Mutating a minibinder against a helix-turn-helix protein

The target is a helix-turn-helix protein from Eubacteriales: MDNYKLENASKYFEKIDNDTKKALAIEGFLTEVGCIFIKYRLMNEMSQKELAEKLGVSQAMVSKLESGEYNPTIKKLCELFQKLDLEMKLSVSELQKDEPIGLCDLVHK

The starting minibinder is: MDKKEKLEKNFELLKELLKGARILKVLRKNPNFKFTEEHEKLYKDLDDMADEIMKEADEFIEKNR

In silico complex, binder last:
């Protein structure tokens, strides 16, 4: 587990156009949302089925939420978080145009 | 290592794997980006590792119920 090393992903940055960078930021947000559900589930020691029961959705929908493949409405997302006793807060910031996009920070075990 | 520490460590690794896999999935669909065999292999490796880490976390939870 602790032997993972970062692989250099810098070769991917130089070939990404501006429209693709914008799409990556949007998909990155959906991935972050999915990671919140994953973290909640793991920290509460729950199965996907148990999370689905708590959210009132199918287990297949939990899988899509966790992978970032489901794009809920903002209202739906707030409703899902409320079922977990969580409150979603909104903030926005300027895009960090000078930072390279990290494609992967993980290395092989 | 206590149970929460192990699960949090698994989550942090899983988060990075999922972020990388998502980026590659977006790049695969982009007609203006040349998605090579190297990119496809990296995507598969990240996806497989994410599945492995999720399975490990799920098994750890089940064993310690």
């Amino acid at each position: 587990m602790d032997n993972y090393k970062l692989e250099n992903a810098s070769k991917y940055f130089e070939k990404i156009d501006n429209d693709t960078k914008k799409a990556l930021a949007i998909e990155g947000f959906l991935t972050e949302v999915g990671c919140i559900f994953i973290k909640y589930r793991l920290m509460n020691e729950m199965s996907q089925k148990e999370l689905a029961e708590k959210l009132g959705v199918s287990q297949a929908m939990v899988s899509k939420l966790e992978s970032g493949e489901y794009n809920p409405t903002i209202k739906k997302l707030c409703e899902l978080f409320q079922k977990l006793d969580l409150e979603m807060k909104l903030s926005v910031s300027e895009l960090q145009k000078d930072e390279p996009i990290g494609l992967c920070d993980l290395v092989h075990k | 290592m206590d149970k929460k520490e192990k699960l949090e460590k698994n989550f942090e690794l899983l988060k990075e794997l999922l972020k990388g896999a998502r980026i590659l999935k977006v790049l695969r669909k982009n007609p203006n980006f040349k998605f090579t065999e190297e990119h496809e292999k990296l995507y598969k490796d990240l996806d497989d590792m994410a599945d492995e880490i999720m399975k490990e976390a799920d098994e750890f939870i089940e064993k310690n119920r």

All structures and outcomes here are computed predictions, not measurements.

The binder's Leu7 only grazes the target, while Arg22, also in the first helix, forms a salt bridge with target Glu27 and a hydrogen bond to the Ser67 backbone. How would L7V+R22I fare against the starting design, our first baseline? Likely worse. Val7 rests on target Leu42 and Ile22 on target Leu24, but the arginine's polar links are gone. That loss is a plausible cause, though the mutations are not tested separately.

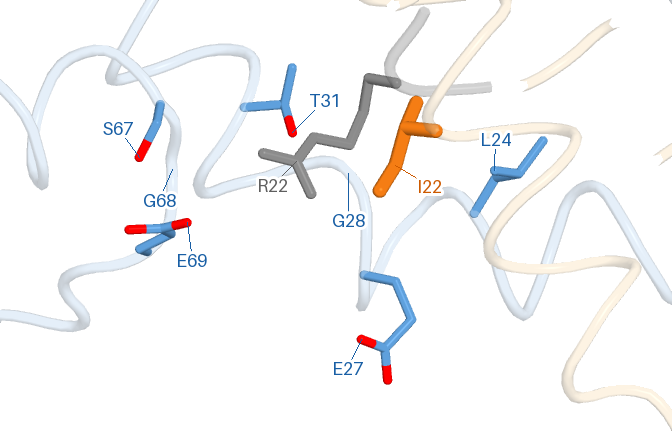
R22I near target Leu24, Glu27 and Ser67, with the old side chain gray, the new one orange and target residues blue. Dashes in these pictures mark polar contacts in a single prediction; only those that persist from model to model count as bonds in the text.

Phe11, in the binder's first helix, lies against target Cys35, Ile38 and Lys39. Would F11W make a stronger or a weaker candidate? Much weaker, the prediction says. Tryptophan keeps Cys35 and Lys39 but loses Ile38, suggesting that the larger ring cannot settle where phenylalanine does.

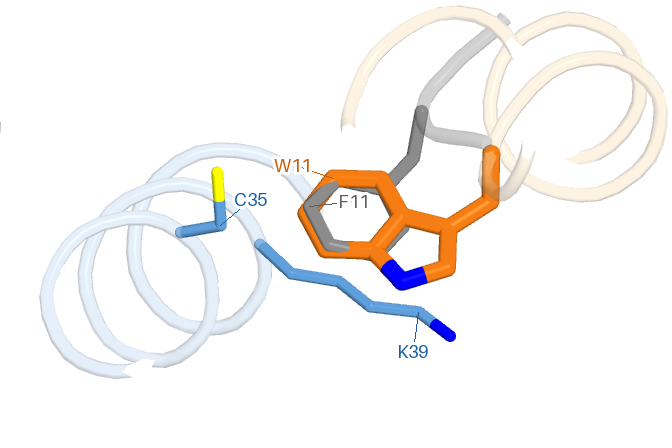
F11W beside target Cys35 and Lys39, with the old binder laid onto the new pose.

At the end of the same helix, Asn30 hydrogen bonds to target Thr20. Does N30Y enhance binding? Yes, it is predicted to. The tyrosine leans on Thr20, and binder Phe33 now meets target Ile16. The added nonpolar contact probably outweighs the lost hydrogen bond. N30Y joins the baseline.

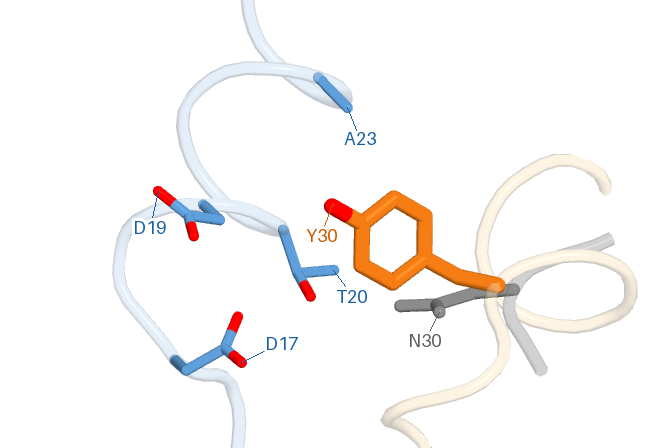
N30Y with target Asp17, Asp19, Thr20 and Ala23.

Lys34 sits in the loop between the binder's helices and has no lasting contact with the target. Does K34I strengthen binding? No, predicted binding stays about the same. Isoleucine finds no steady partner either, which may be why it matters so little. The baseline keeps its lysine.

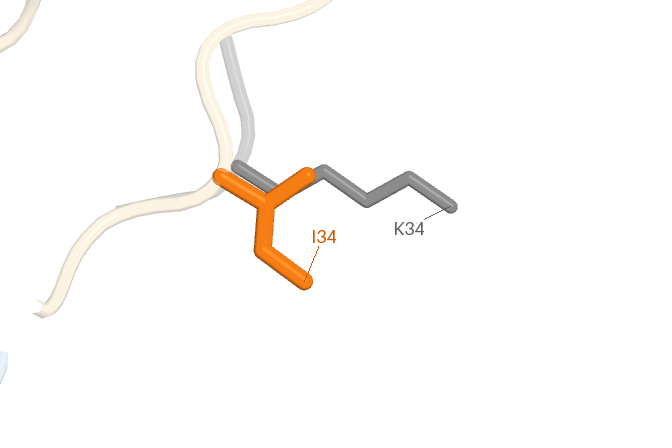
K34I, with no target residue close enough to draw.

In the binder's second helix, Glu38 hydrogen bonds to target Tyr12 and His39 rests against it. Were the binder to carry E38R+H39Y, how would it fare? Likely worse than the baseline. Arg38 makes no stable contact and Tyr39 only brushes Tyr12. A looser hold on that ring may be the cost, and either mutation could be responsible.

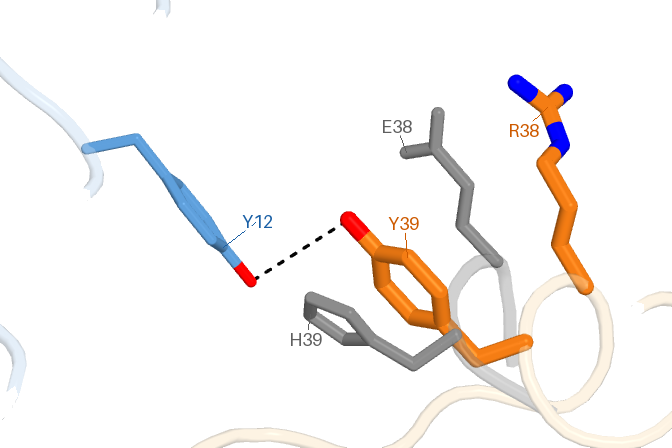
E38R+H39Y around target Tyr12.

Leu18, in the binder's first helix, lightly touches target Thr31, Cys35 and Ile38. Would L18W be a stronger or a weaker binder? Far weaker, by the prediction. Tryptophan reaches target Ser67 instead, while binder Leu27, Phe33 and Ala57 lose contacts. Such scattered losses suggest that its bulk disturbs how the binder sits.

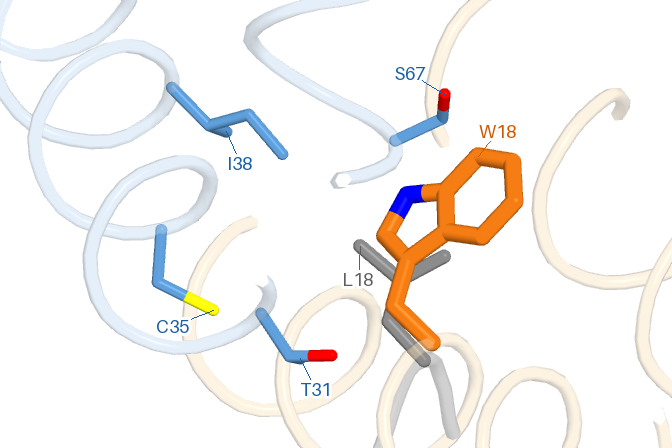
L18W among target Thr31, Cys35, Ile38 and Ser67.

Near the ends of the binder chain, Lys3 forms a salt bridge with target Glu45, and Ile61 lies against target Leu42 and Glu45. Does K3R+I61Y enhance binding? No, it sharply reduces predicted binding. Arg3 lets go of Glu45, Tyr61 sits on Leu42 and Met43, and the whole binder shifts, parting its Tyr30 from target Thr20. The shift may explain the drop, but it cannot be assigned to one mutation.

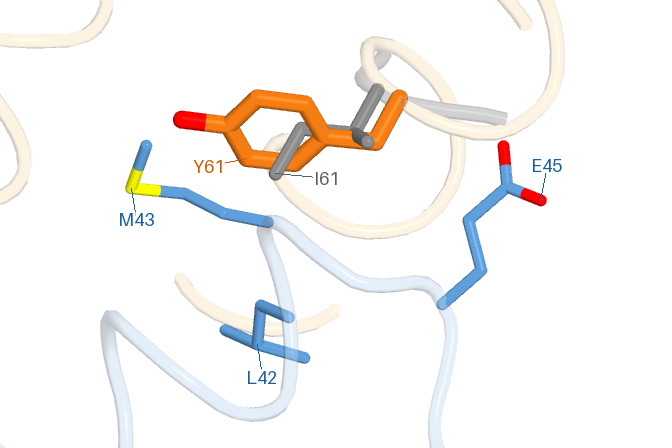
I61Y near target Leu42, Met43 and Glu45, with the old binder laid onto the new pose.

The binder's Val26, late in the first helix, touches target Leu24 and Glu27, and its His39 touches target Tyr12. Does V26Y+H39M strengthen binding? No, computed binding gets weaker. Both replacements keep those partners, and Tyr26 adds target Ala23, but binder Leu27 loses target Phe13 and Leu24. Perhaps the large ring crowds its neighbor, although methionine may also be a poor substitute for histidine.

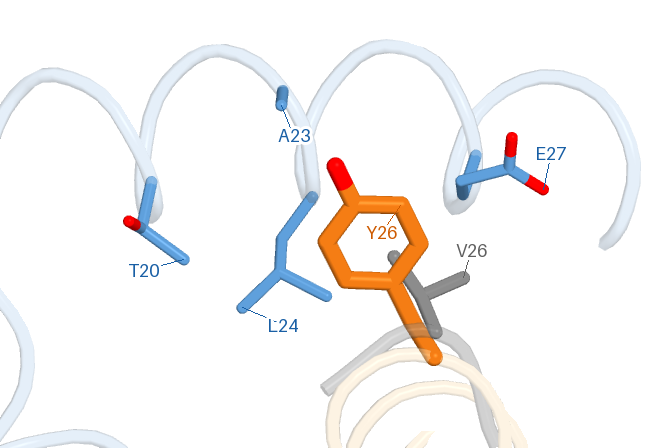
V26Y with target Thr20, Ala23, Leu24 and Glu27.

In the binder's first helix, Leu17 skims target Leu6, while Leu27 nestles among target Phe13, Ile16 and Leu24. How would L17M+L27Q compare with the baseline? Likely worse. Met17 engages target Met1 and Leu6. Gln27 keeps Leu24 and hydrogen bonds to target Tyr12, but gives up Phe13 and Ile16. A polar amide on this oily patch is the likelier culprit, though the pairing leaves that open.

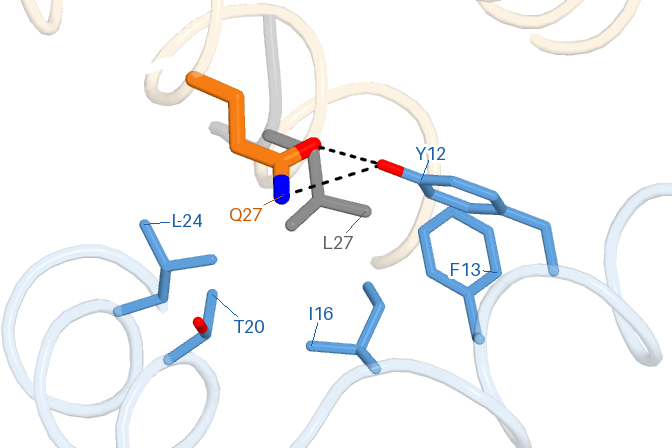
L27Q among target Tyr12, Phe13, Ile16 and Leu24.

Binder Lys3 pairs with target Glu45, whereas Glu56, in the binder's second helix, has no regular partner. Would K3L+E56K be a stronger or a weaker candidate? Much weaker, it seems from the prediction. Neither new residue holds the target, and binder Leu14 slips off target Ile38. Both designs that replace Lys3 lose its salt bridge and fare badly, which implicates that link without isolating it.

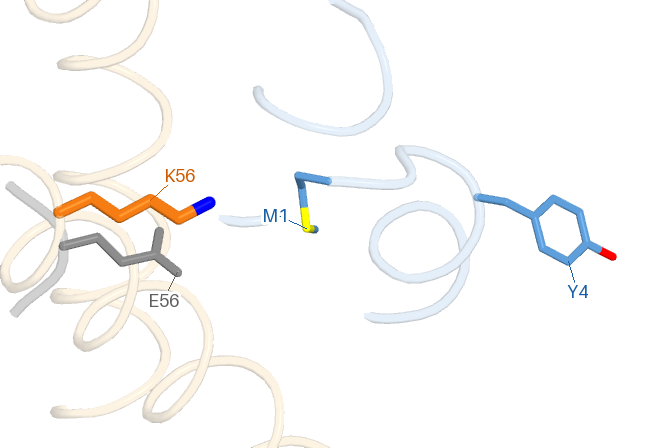
E56K with target Met1 and Tyr4.

In the binder's loop, neither Pro31 nor Lys34 touches the target consistently. Does P31Q+K34I enhance binding? Yes, modelled binding improves. Gln31 hydrogen bonds to the backbone of target Lys15 and Asp17 and to Thr20, and lies against Ile16 and Asp17. Ile34 now rests on target Lys15. Since K34I alone changed little, the gain probably depends on glutamine, whose amide can both donate and accept hydrogen bonds, perhaps with help from isoleucine. Both mutations join N30Y in the baseline.

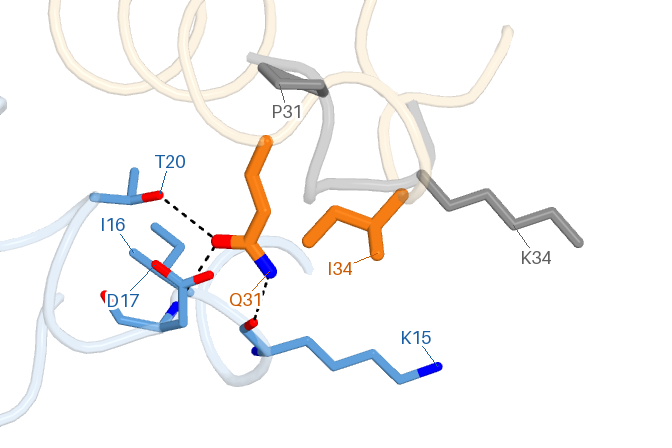
P31Q+K34I beside target Lys15, Ile16, Asp17 and Thr20.

On the binder's second helix, Leu42 contacts target Ala9 and Tyr12, and Leu46 just reaches target Leu6. Does L42S+L46F strengthen binding? No, it is expected to weaken. Phe46 finds target Leu106, but Ser42 holds nothing steadily, and binder Ile23 and Leu24 lose hydrophobic contacts. The new ring apparently cannot make up for the lost packing.

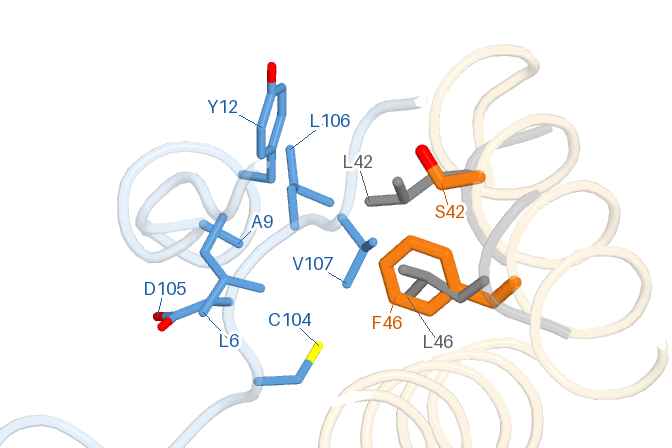
L42S+L46F with target Leu6, Ala9, Tyr12 and Leu106.

Glu16, in the binder's first helix, lies against target Leu106. How would the binder fare with E16Y? Likely worse than the baseline. Tyrosine leaves Leu106 and merely grazes target Cys104, while binder Ile23 loses target Ile101. In this design, the ring seems to loosen the hold on the target's C-terminal tail.

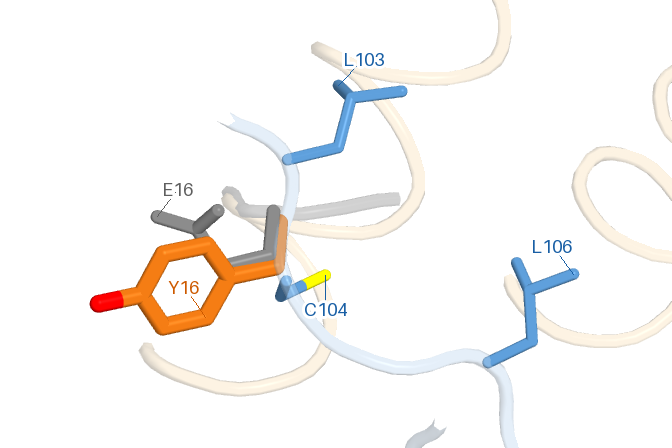
E16Y near target Leu103, Cys104 and Leu106.

Earlier in that helix, Glu8 touches target Met43. Would E8M make a stronger or a weaker binder? Neither; it is predicted to be equivalent. Methionine keeps Met43 and adds target Lys39, so the negative charge looks dispensable, yet the extra contact brings no clear gain. Glu8 stays.

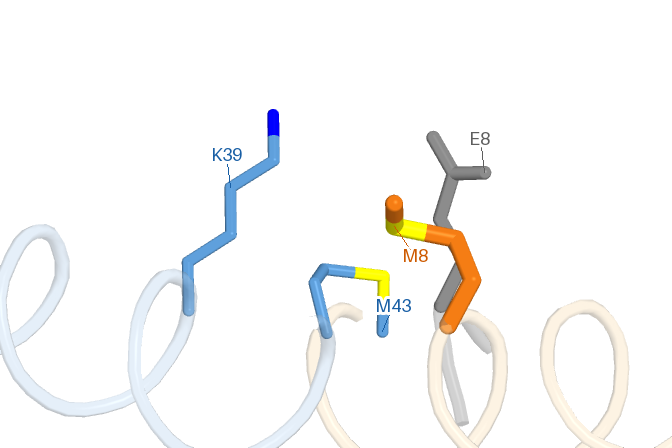
E8M with target Lys39 and Met43.

The binder's Lys19, in the first helix, brushes target Thr31, and its Leu42 sits on target Ala9 and Tyr12. Does K19H+L42S enhance binding? No, it reduces computed binding. His19 meets target Gly28, Thr31 and Glu32, hydrogen bonding to the last, and Ser42 hydrogen bonds to target Glu7. Both designs with L42S fall behind, hinting that leucine's nonpolar bulk matters, though the mutation is never tried alone.

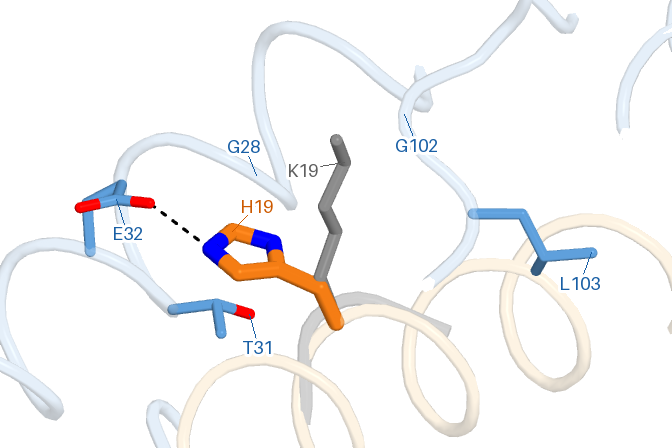
K19H near target Gly28, Thr31 and Glu32.

Binder Phe11 still spans target Cys35, Ile38 and Lys39. Does F11T strengthen binding? No, predicted binding gets far weaker. Threonine retains only Lys39. Both a larger and a smaller side chain lose Ile38, so this patch appears to suit phenylalanine's particular size and shape.

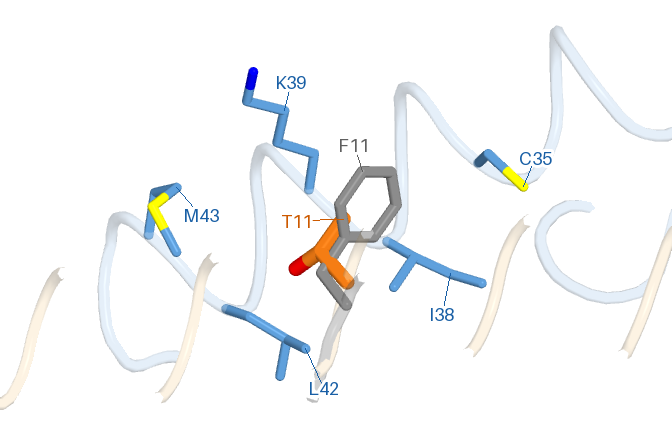
F11T with target Cys35, Ile38 and Lys39.

Binder Glu16 touches target Leu106, while binder Arg22 now lies along target Glu27, Gly28 and Thr31, hydrogen bonding to Thr31 and the Gly68 backbone. How would E16Y+R22K fare? Likely on par with the baseline, which stays unchanged. Tyr16 here reaches target Leu6, Leu106 and Lys109. Lys22 keeps the Gly68 bond and forms a salt bridge with Glu27. As E16Y alone was worse, lysine seems to compensate, perhaps through that charge pair or by letting the tyrosine sit differently.

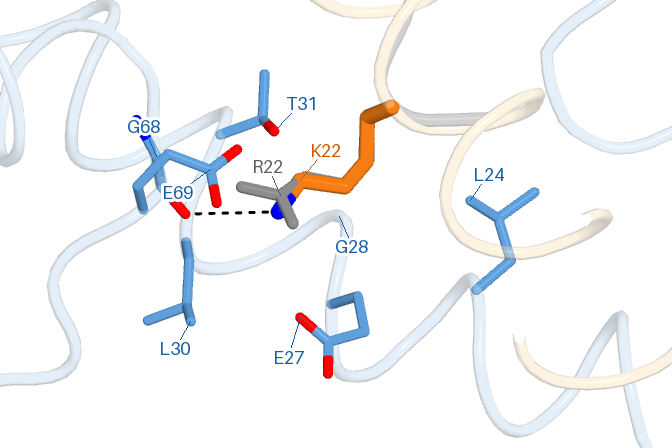
R22K among target Glu27, Gly28, Thr31 and Gly68.

Ile23, in the binder's first helix, fits among target Phe13, Leu24 and Ile101, and binder Glu16 rests on target Leu106. Would E16Y+I23T be a stronger or a weaker candidate? Far weaker, according to the prediction. Tyr16 contacts target Asp105 and Leu106, while Thr23 keeps Phe13 and Leu24 but misses Ile101. E16Y alone also lost Ile101 and cost less, so the further drop may come from placing a smaller, polar side chain in a hydrophobic cluster.

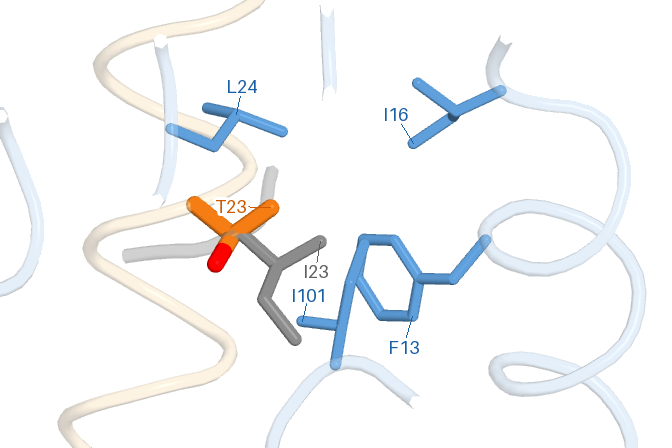
I23T among target Phe13, Ile16, Leu24 and Ile101.

The binder's loop residue Gln31 hydrogen bonds to target Thr20 and the backbone of Lys15 and Asp17. Does Q31N enhance binding? No, it is predicted to reduce it. Asparagine makes no lasting contact. It carries the same amide on a side chain one carbon shorter, so reach is probably what it lacks.

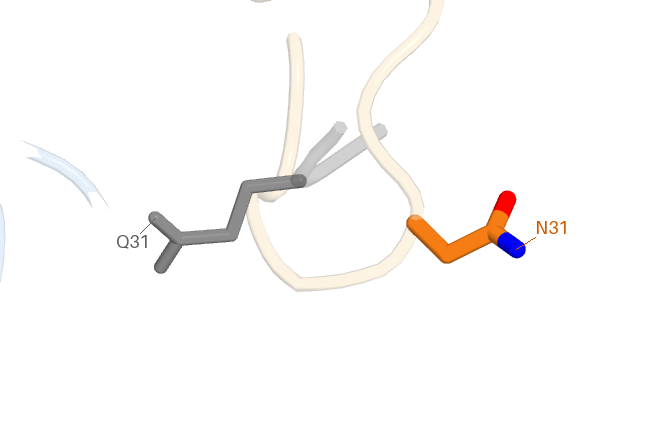
Q31N, with the old binder laid onto the new pose and no target residue close enough to draw.

The best design overall carries N30Y+P31Q+K34I. It is predicted to bind better than the starting design, and its interface is modelled with confidence. Its sequence is: MDKKEKLEKNFELLKELLKGARILKVLRKYQNFIFTEEHEKLYKDLDDMADEIMKEADEFIEKNR

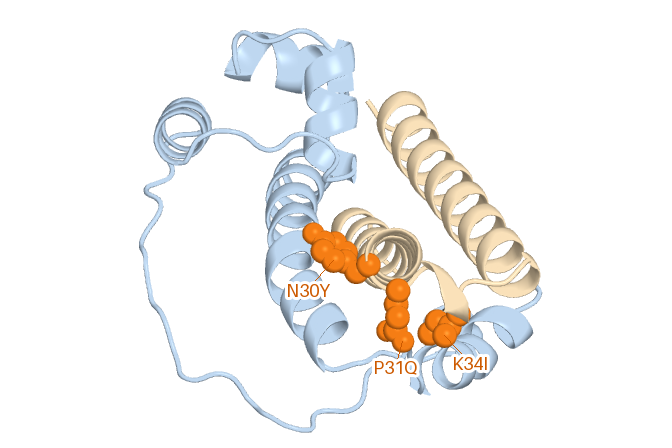
The final complex, with the target pale blue, the binder pale orange and the side chains of N30Y+P31Q+K34I as orange spheres.

What does this target want from a binder? The predictions favor closely fitted hydrophobic side chains along the first helix: phenylalanine at 11 against target Cys35, Ile38 and Lys39, isoleucine at 23 against target Phe13, Leu24 and Ile101, and leucine over tryptophan at 18. The gains come where that helix meets the loop, with tyrosine at 30 on target Thr20 and glutamine at 31, long enough to bond to the target's backbone. Isoleucine at 34 accompanies them but shows no benefit alone.

With less certainty, because the evidence comes from paired mutations, the predictions also favor Lys3 facing target Glu45, a positive side chain at 22 near target Glu27, leucine at 27, and His39 and Leu42 against target Tyr12. They argue against resizing Phe11, adding bulk at 18, or making binder positions 23, 27 and 42 polar. Above all, they discourage buying a new contact at the expense of established ones, since many designs that gain a partner in one place lose others and fall behind.